Substitutions in a nanobody against a fungal ASCH domain-containing protein

The target, an ASCH domain-containing protein from Sordariomycetes: MAPASASAPTRSLSDVLLSIKPHHLANVISREKNHEYRKYRLKDGVSRLWLYETCSGGGSSSITHIAIISSYTRHEPGSVPTEPAGIGNEVFNAGRKESKYGYPSLELYELVNPVTLNEMKT

The starting nanobody: EVQLAESGGGLVEPGGSLRLSCAASGRTSSISFMGWGRQAPGKQRELVATIFKNGSTLYVDSVKGRFTISRDNAKNTVYLQMNSLKPEDTAVYYCNAYELGEGGILEASWGQGTQVTVSS

In silico complex, binder last:
């Protein structure tokens, strides 16, 4: 028999908490925004973004959604598909965003009640 | 370290029900939230349901209305009540527990899994 490693990994770093401004989150919810753009490269295997809506612009200061991204696709400028169209995709591909990496947003899940960071710590 | 032990899997006919349990032990005070994932053969592990300390829950769309996650804080145990089971629910089900670290890193601990098979 293979060693205990034949079972699923017992620890993983596939999830990160990311802040998002309320208007960007609204565009993700409407699916008009279909990629996340960041300056940094997420490690391969990261596939779930826990979205913390910031207080600016009247946001909840809470985790409200989980976005599922590809665990391996890390688009660089020029590589985001032209279809389907999405907010920021053309600007990113033209090299006009400060962001270096794009992450296709595949699914979105809403928490029934938003959860503050303090509630996660206590 | 957090240790997770799942139980309750089995073979059931379509339309049937199962209740999964997951007991957490070890350094449980650091757990921010718990939940369940599942992995069908040849597929990546996917989120199924999550429950937070404040009682808030999250379900993926494919199980909403059929699955209910609950917790017993005194026992550090979470449950997944699975009703109206479909062949598409066949998978190994894994309990998870998340710890919120510095810099927004979420570290998940996973159990060894319990097989659920839905077959006529």
């Amino acid at each position: 028999m293979a060693p205990a490693s034949a079972s699923a990994p017992t620890r993983s770093l596939s999830d990160v908490l990311l802040s998002i401004k309320p208007h960007h989150l609204a565009n993700v919810i409407s699916r008009e925004k279909n990629h996340e753009y960041r300056k940094y490269r997420l490690k391969d295997g990261v596939s779930r973004l826990w979205l913390y809506e910031t207080c600016s612009g009247g946001g909840s200061s809470s985790i409200t959604h989980i976005a599922i991204i590809s665990s391996y696709t890390r688009h660089e400028p020029g590589s985001v598909p032209t279809e389907p169209a999405g907010i920021g995709n053309e600007v990113f591909n033209a090299g006009r965003k400060e962001s270096k990496y794009g992450y296709p947003s595949l699914e979105l899940y809403e928490l029934v009640n938003p959860v503050t960071l303090n509630e996660m710590k206590t | 370290e957090v240790q997770l032990a799942e139980s309750g899997g089995g073979l059931v006919e379509p339309g049937g029900s199962l209740r999964l349990s997951c007991a957490a032990s070890g350094r449980t005070s650091s757990i921010s939230f718990m939940g369940w994932g599942r992995q069908a053969p040849g597929k990546q592990r996917e989120l199924v349901a999550t429950i937070f300390k404040n009682g808030s829950t999250l379900y993926v769309d494919s199980v909403k209305g059929r699955f209910t996650i609950s917790r017993d804080n005194a026992k550090n145990t979470v449950y997944l009540q699975m009703n109206s089971l479909k062949p598409e629910d066949t998978a190994v089900y894994y309990c998870n527990a998340y710890e919120l670290g510095e810099g927004g890193i979420l570290e998940a601990s996973w159990g060894q899994g319990t097989q659920v098979t839905v077959s006529s």

The site combined target strands bearing Asp15, Trp50 and Glu110, the loops at 9–14 and 111–115, and a helix carrying Glu119 and Met120. The nanobody's CDR2 loop lay along target Leu111 and Val112, CDR1 reached Trp50 and Met120, and CDR3 followed the stretch around Asp15. Numbering is sequential along each chain, not by antibody convention. All structures were computed rather than measured, as was every verdict on whether binding rose, fell or held.

Round 1 made Leu106→Asn and Ala108→Ser in CDR3, and predicted binding was greatly reduced. Leu106 had rested against target Asp15 and Trp50, and both positions had made backbone hydrogen bonds to the target. The variant could not be placed reliably, so the contacts offered no explanation.

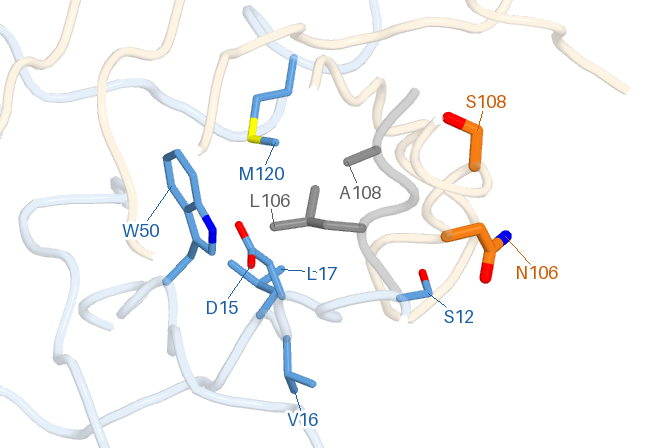
Leu106→Asn and Ala108→Ser near target Ser12, Asp15 and Trp50, with old side chains gray, new ones orange and target residues blue. In every panel, a dashed line is a polar contact in that particular model; some don't hold up in repeat predictions, and the text doesn't count them.

Round 2, with Thr50→Met, Thr57→Phe and Tyr98→Trp, was predicted to bind worse. Thr57 had paired backbones with target Val112, and Tyr98 had hydrogen-bonded to target Asp15. No dependable arrangement emerged; all three replacements were larger, so crowding was one possibility.

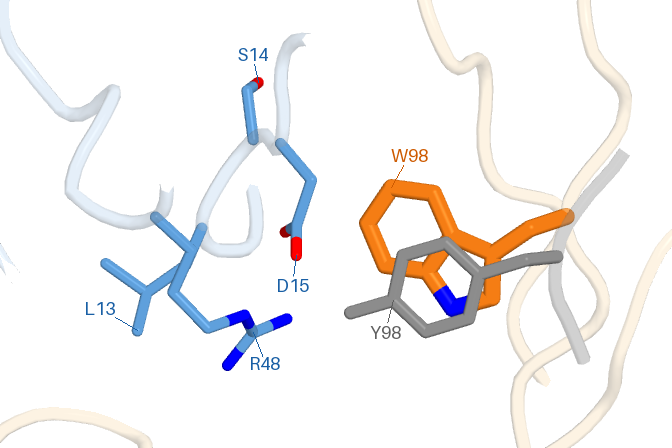
Tyr98→Trp beside target Leu13, Ser14, Asp15 and Arg48.

Round 3 combined Phe33→Met, Leu58→Pro and Tyr59→Lys, which were predicted to stabilize the complex. In CDR2, Tyr59 had only grazed target Tyr109, whereas Lys59 formed a salt bridge and a backbone hydrogen bond with target Glu110 and lay along Leu111 and Val112. Met33 retained only target Trp50, and Pro58 only target Leu111. The nanobody shifted, gaining a hydrogen bond from Thr50 to target Arg48 and losing Glu99's salt bridge to target Arg11. Lysine's positive tip and long hydrocarbon stem plausibly suited this acidic and nonpolar patch, although its contribution was not isolated. All three substitutions entered the baseline, the running best design on which each round was built.

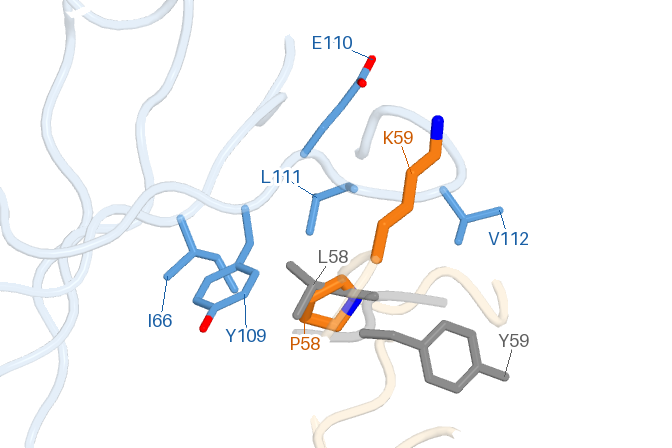
Leu58→Pro and Tyr59→Lys along target Tyr109, Glu110, Leu111 and Val112.

Round 4 introduced Phe52→Tyr, Asn54→Val and Thr57→Asn in CDR2, and the variant was predicted to bind far worse. Phe52 had sat among target Trp50, Leu111, Val115 and Met120, where a hydroxyl might be costly to bury. Valine also could not reproduce Asn54's hydrogen bond to target Glu119. Without a trustworthy model of the variant, both explanations remained inferences.

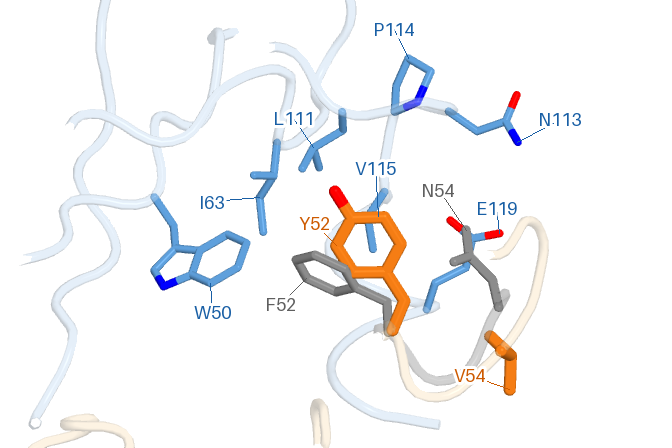
Phe52→Tyr and Asn54→Val, overlaid on the earlier pose, near target Trp50, Leu111, Val115 and Glu119.

In round 5, Thr50→Ser, Asn54→Thr and Ser56→Leu sharply reduced predicted binding. The original residues had hydrogen-bonded to target Arg48, Glu119 and the Asn113 backbone, respectively. The variant's placement was uncertain, but leucine lacks a hydroxyl and threonine has less reach than asparagine, so this polar network may have suffered.

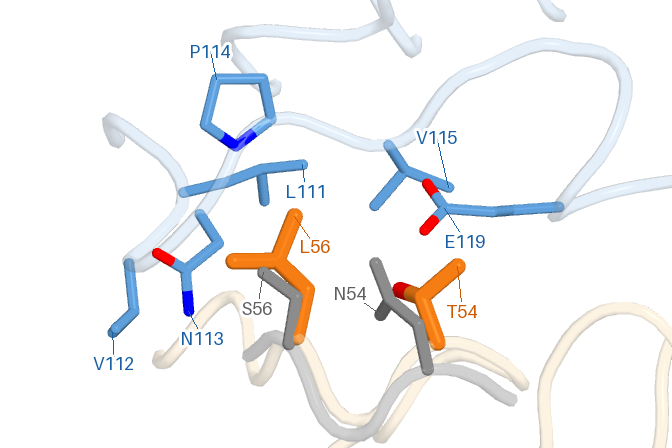
Ser56→Leu and Asn54→Thr, overlaid on the earlier pose, near target Asn113, Val115 and Glu119.

Round 6 tried Tyr98→Leu and Leu106→Lys, leaving predicted binding essentially unchanged. Leu98 gave up a hydrogen bond to the target Leu13 backbone but lay against Asp15 and Trp50, both of which position 106 ceased to contact. New packing by the nanobody's Leu100 and Ile105 may have compensated. Neither substitution was kept.

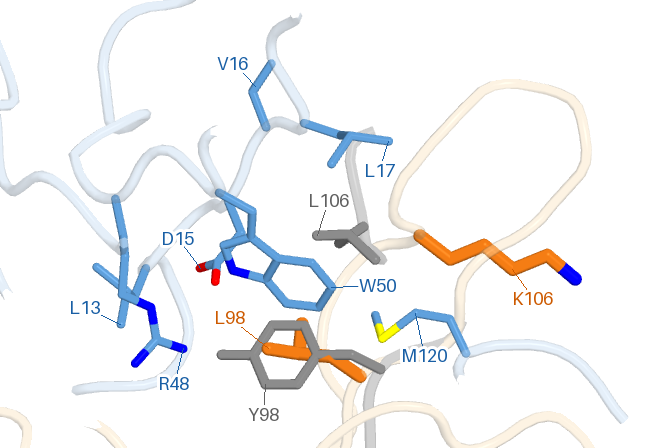
Tyr98→Leu and Leu106→Lys around target Leu13, Asp15 and Trp50.

Round 7 paired Ser32→Asn with Lys59→Tyr and was predicted to destabilize the complex severely. Ser32, in CDR1, had hydrogen-bonded to the target Met120 backbone, and Lys59 had matched the charge of target Glu110. Tyrosine cannot form that salt bridge, but with two changes and no credible structure, the cause stayed open.

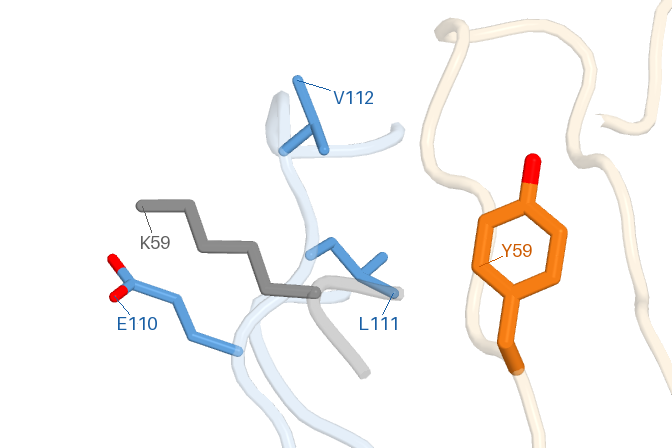
Lys59→Tyr, overlaid on the earlier pose, beside target Glu110, Leu111 and Val112.

Round 8 brought Lys53→His, Pro58→Tyr and Tyr98→Pro, and predicted binding fell steeply. The replaced residues had touched target Thr122, Leu111 and Asp15, respectively. The new contacts could not be established, though proline at 98 would remove both an aromatic ring and a backbone hydrogen-bond donor, perhaps distorting CDR3.

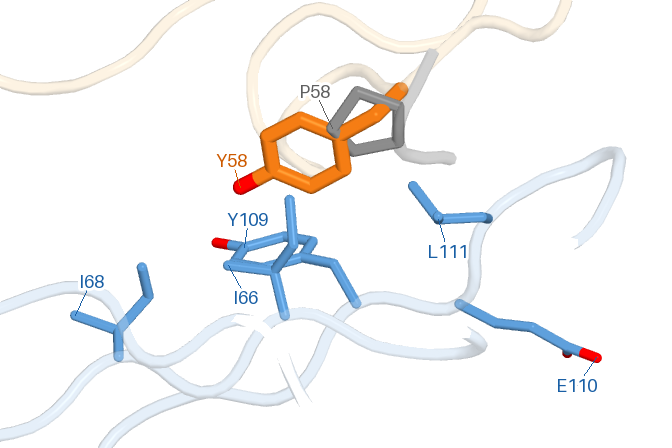
Pro58→Tyr near target Ile66, Tyr109 and Leu111.

Round 9 made the single substitution Ala108→Gly, and predicted binding improved. Alanine had held no lasting contact, and glycine merely brushed target Arg11 and Ser12. Elsewhere, Tyr98 gained a hydrogen bond to the target Asp15 backbone and Leu100 met target Met120, while the nanobody's Gly104 and Leu106 lost backbone bonds. The benefit was probably indirect, with glycine's flexibility letting CDR3 settle differently. Gly108 joined the baseline.

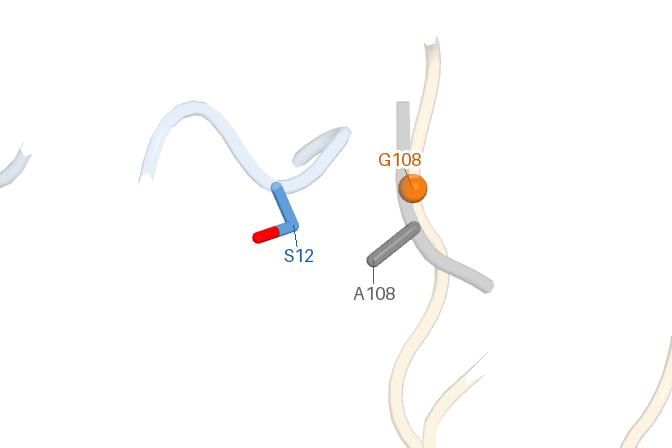
Ala108→Gly beside target Ser12.

With Ser29→Asp and Thr50→Val, the round 10 variant was predicted to bind about as well as the baseline. Asp29 hardly reached target Lys121. Valine, similar in shape to threonine, replaced the hydrogen bond to target Arg48 with packing, suggesting that this bond was dispensable. The baseline stood.

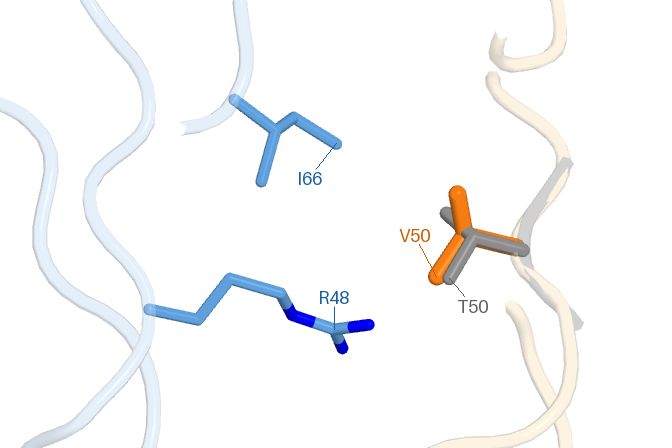
Thr50→Val near target Arg48 and Ile66.

Round 11 tested Met33→Pro, Pro58→Leu and Lys59→Tyr, which were predicted to destabilize the complex greatly. Restoring the starting residues at 58 and 59 removed the charge facing target Glu110, while proline replaced a flexible side chain against target Trp50. Either change could have mattered, and no reliable binding geometry was found.

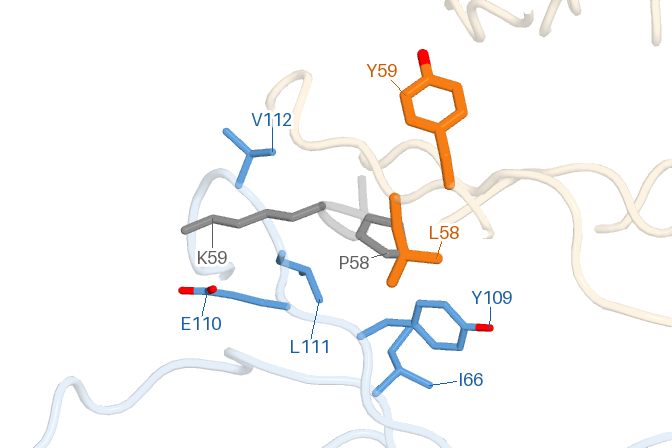
Pro58→Leu and Lys59→Tyr along target Tyr109, Glu110 and Leu111.

Round 12 combined Thr50→Ser, Ser56→Gly and Tyr98→Trp, and predicted binding was much reduced. Tyr98 had by then been hydrogen-bonding to target Ser14 and Asp15, and Ser56 to the target Asn113 backbone. Losing both hydroxyls may have been costly, though the variant's model was too uncertain to show it.

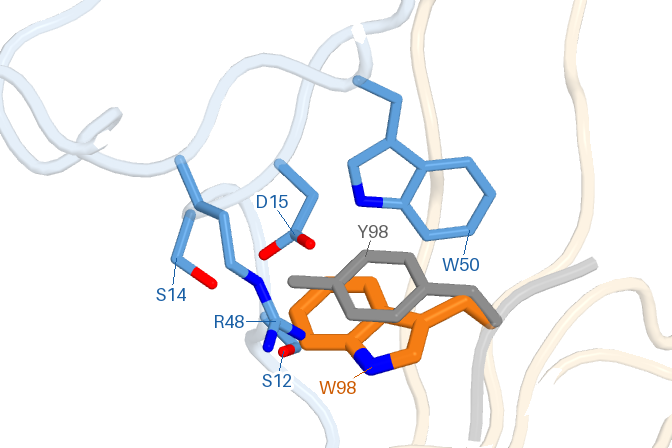
Tyr98→Trp among target Ser14, Asp15, Arg48 and Trp50.

In round 13, Ser109→Arg alone made no appreciable difference to predicted binding. Serine had skimmed target Arg11, and arginine only skimmed more of that loop, from Pro9 to Ser12. Hydrogen bonds gained by the nanobody's Lys53 and Trp110 brought no evident advantage, and the substitution was not adopted.

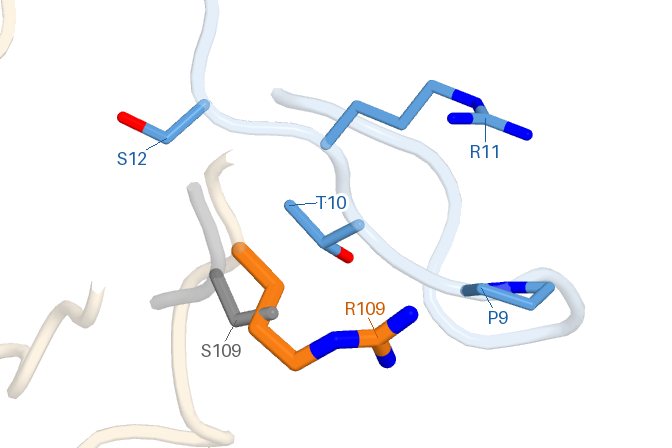
Ser109→Arg beside target Pro9, Thr10, Arg11 and Ser12.

Round 14, carrying Thr57→His and Pro58→Ala, was predicted to bind far worse. The local contacts did not explain this: His57 kept the backbone bond to target Val112, and Ala58 still touched target Leu111. Farther away, some contacts formed, but Ser32 and Thr50 lost their hydrogen bonds to the target and Phe52 left target Ile66. Proline's rigidity or threonine's branched shape may have been holding CDR2 in position.

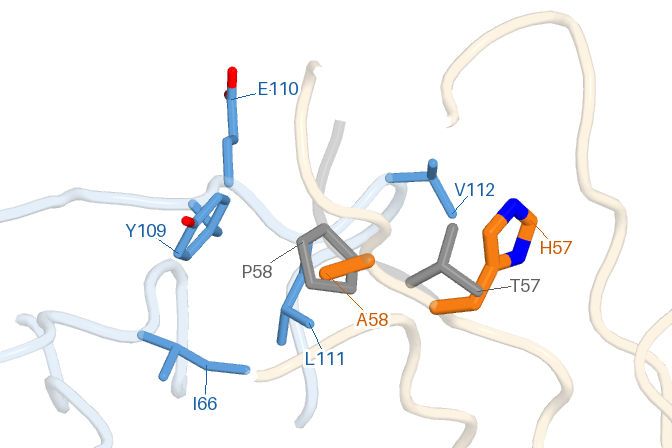
Thr57→His and Pro58→Ala near target Ile66, Leu111 and Val112.

Round 15 paired Lys53→Ser with Ser109→Arg, and the variant was predicted to bind better. Lys53 had hovered at the end of the target helix, whereas the short serine hydrogen-bonded to the backbone of target Glu119. Arg109 remained peripheral, while Tyr98 and Trp110 gained bonds to the target backbone at Ser12 and Thr10. Because Arg109 alone had been neutral, Ser53 probably made the difference, though the two may have cooperated. Both entered the baseline.

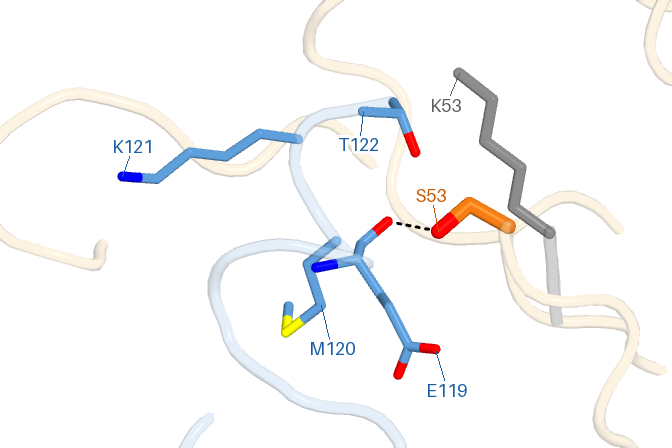
Lys53→Ser beside target Glu119, Met120, Lys121 and Thr122.

Round 16 made Ser56→Gly and Arg109→Ser, greatly reducing predicted binding. Ser56 had hydrogen-bonded to the backbone of target Val112 and Asn113, while glycine scarcely met Asn113. Ser109 made no persistent contact, and Tyr98 lost its hold on target Ser12. Since serine and arginine at 109 had earlier been interchangeable, losing Ser56 was the likelier cause.

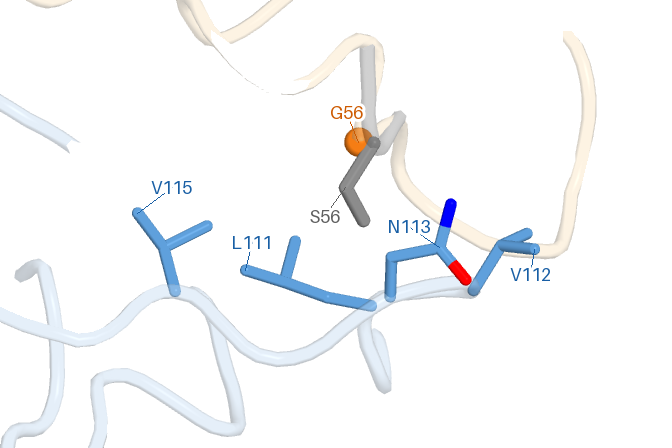
Ser56→Gly near target Val112, Asn113 and Val115.

The best design was therefore that of round 15, predicted to bind far better than the start, with a confidently modelled interface. It carried Phe33→Met, Lys53→Ser, Leu58→Pro, Tyr59→Lys, Ala108→Gly and Ser109→Arg.

Its sequence: EVQLAESGGGLVEPGGSLRLSCAASGRTSSISMMGWGRQAPGKQRELVATIFSNGSTPKVDSVKGRFTISRDNAKNTVYLQMNSLKPEDTAVYYCNAYELGEGGILEGRWGQGTQVTVSS

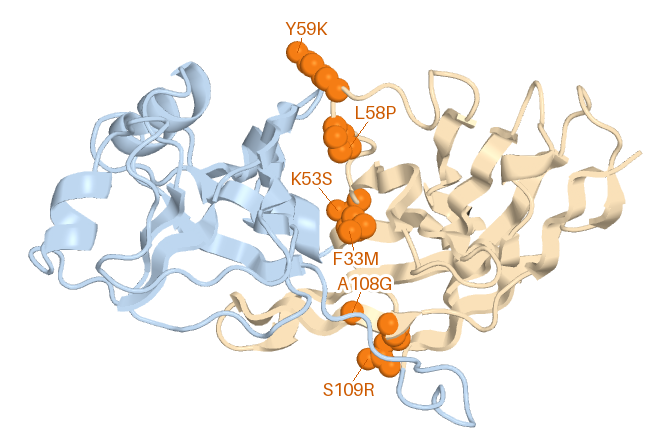
The final complex, with the target pale blue, the nanobody pale orange and side chains differing from the start as orange spheres.

Against this target, the predictions favored an interface carried largely by CDR2. They favored a nonpolar ring at 52 against target Trp50, Ile66, Leu111 and Val115, and small polar residues at 53, 54 and 56 bonding to target Glu119 and the nearby loop backbone. Thr57 and Pro58 followed that loop, and a positive side chain at 59 met target Glu110. On either side, the nanobody's Ser32, Met33 and Leu106 covered target Trp50, while Tyr98, a flexible Gly108 and framework Trp110 engaged target residues between Thr10 and Asp15.

The predictions tolerated valine at 50, serine or arginine at 109, and Leu98 together with Lys106. They disfavored every combination that replaced Asn54, Ser56, Thr57, Pro58 or Lys59, or put tryptophan or proline at 98. Because those substitutions came in groups, the case for preserving CDR2's shape and polar contacts as a whole was firmer than that for any one residue.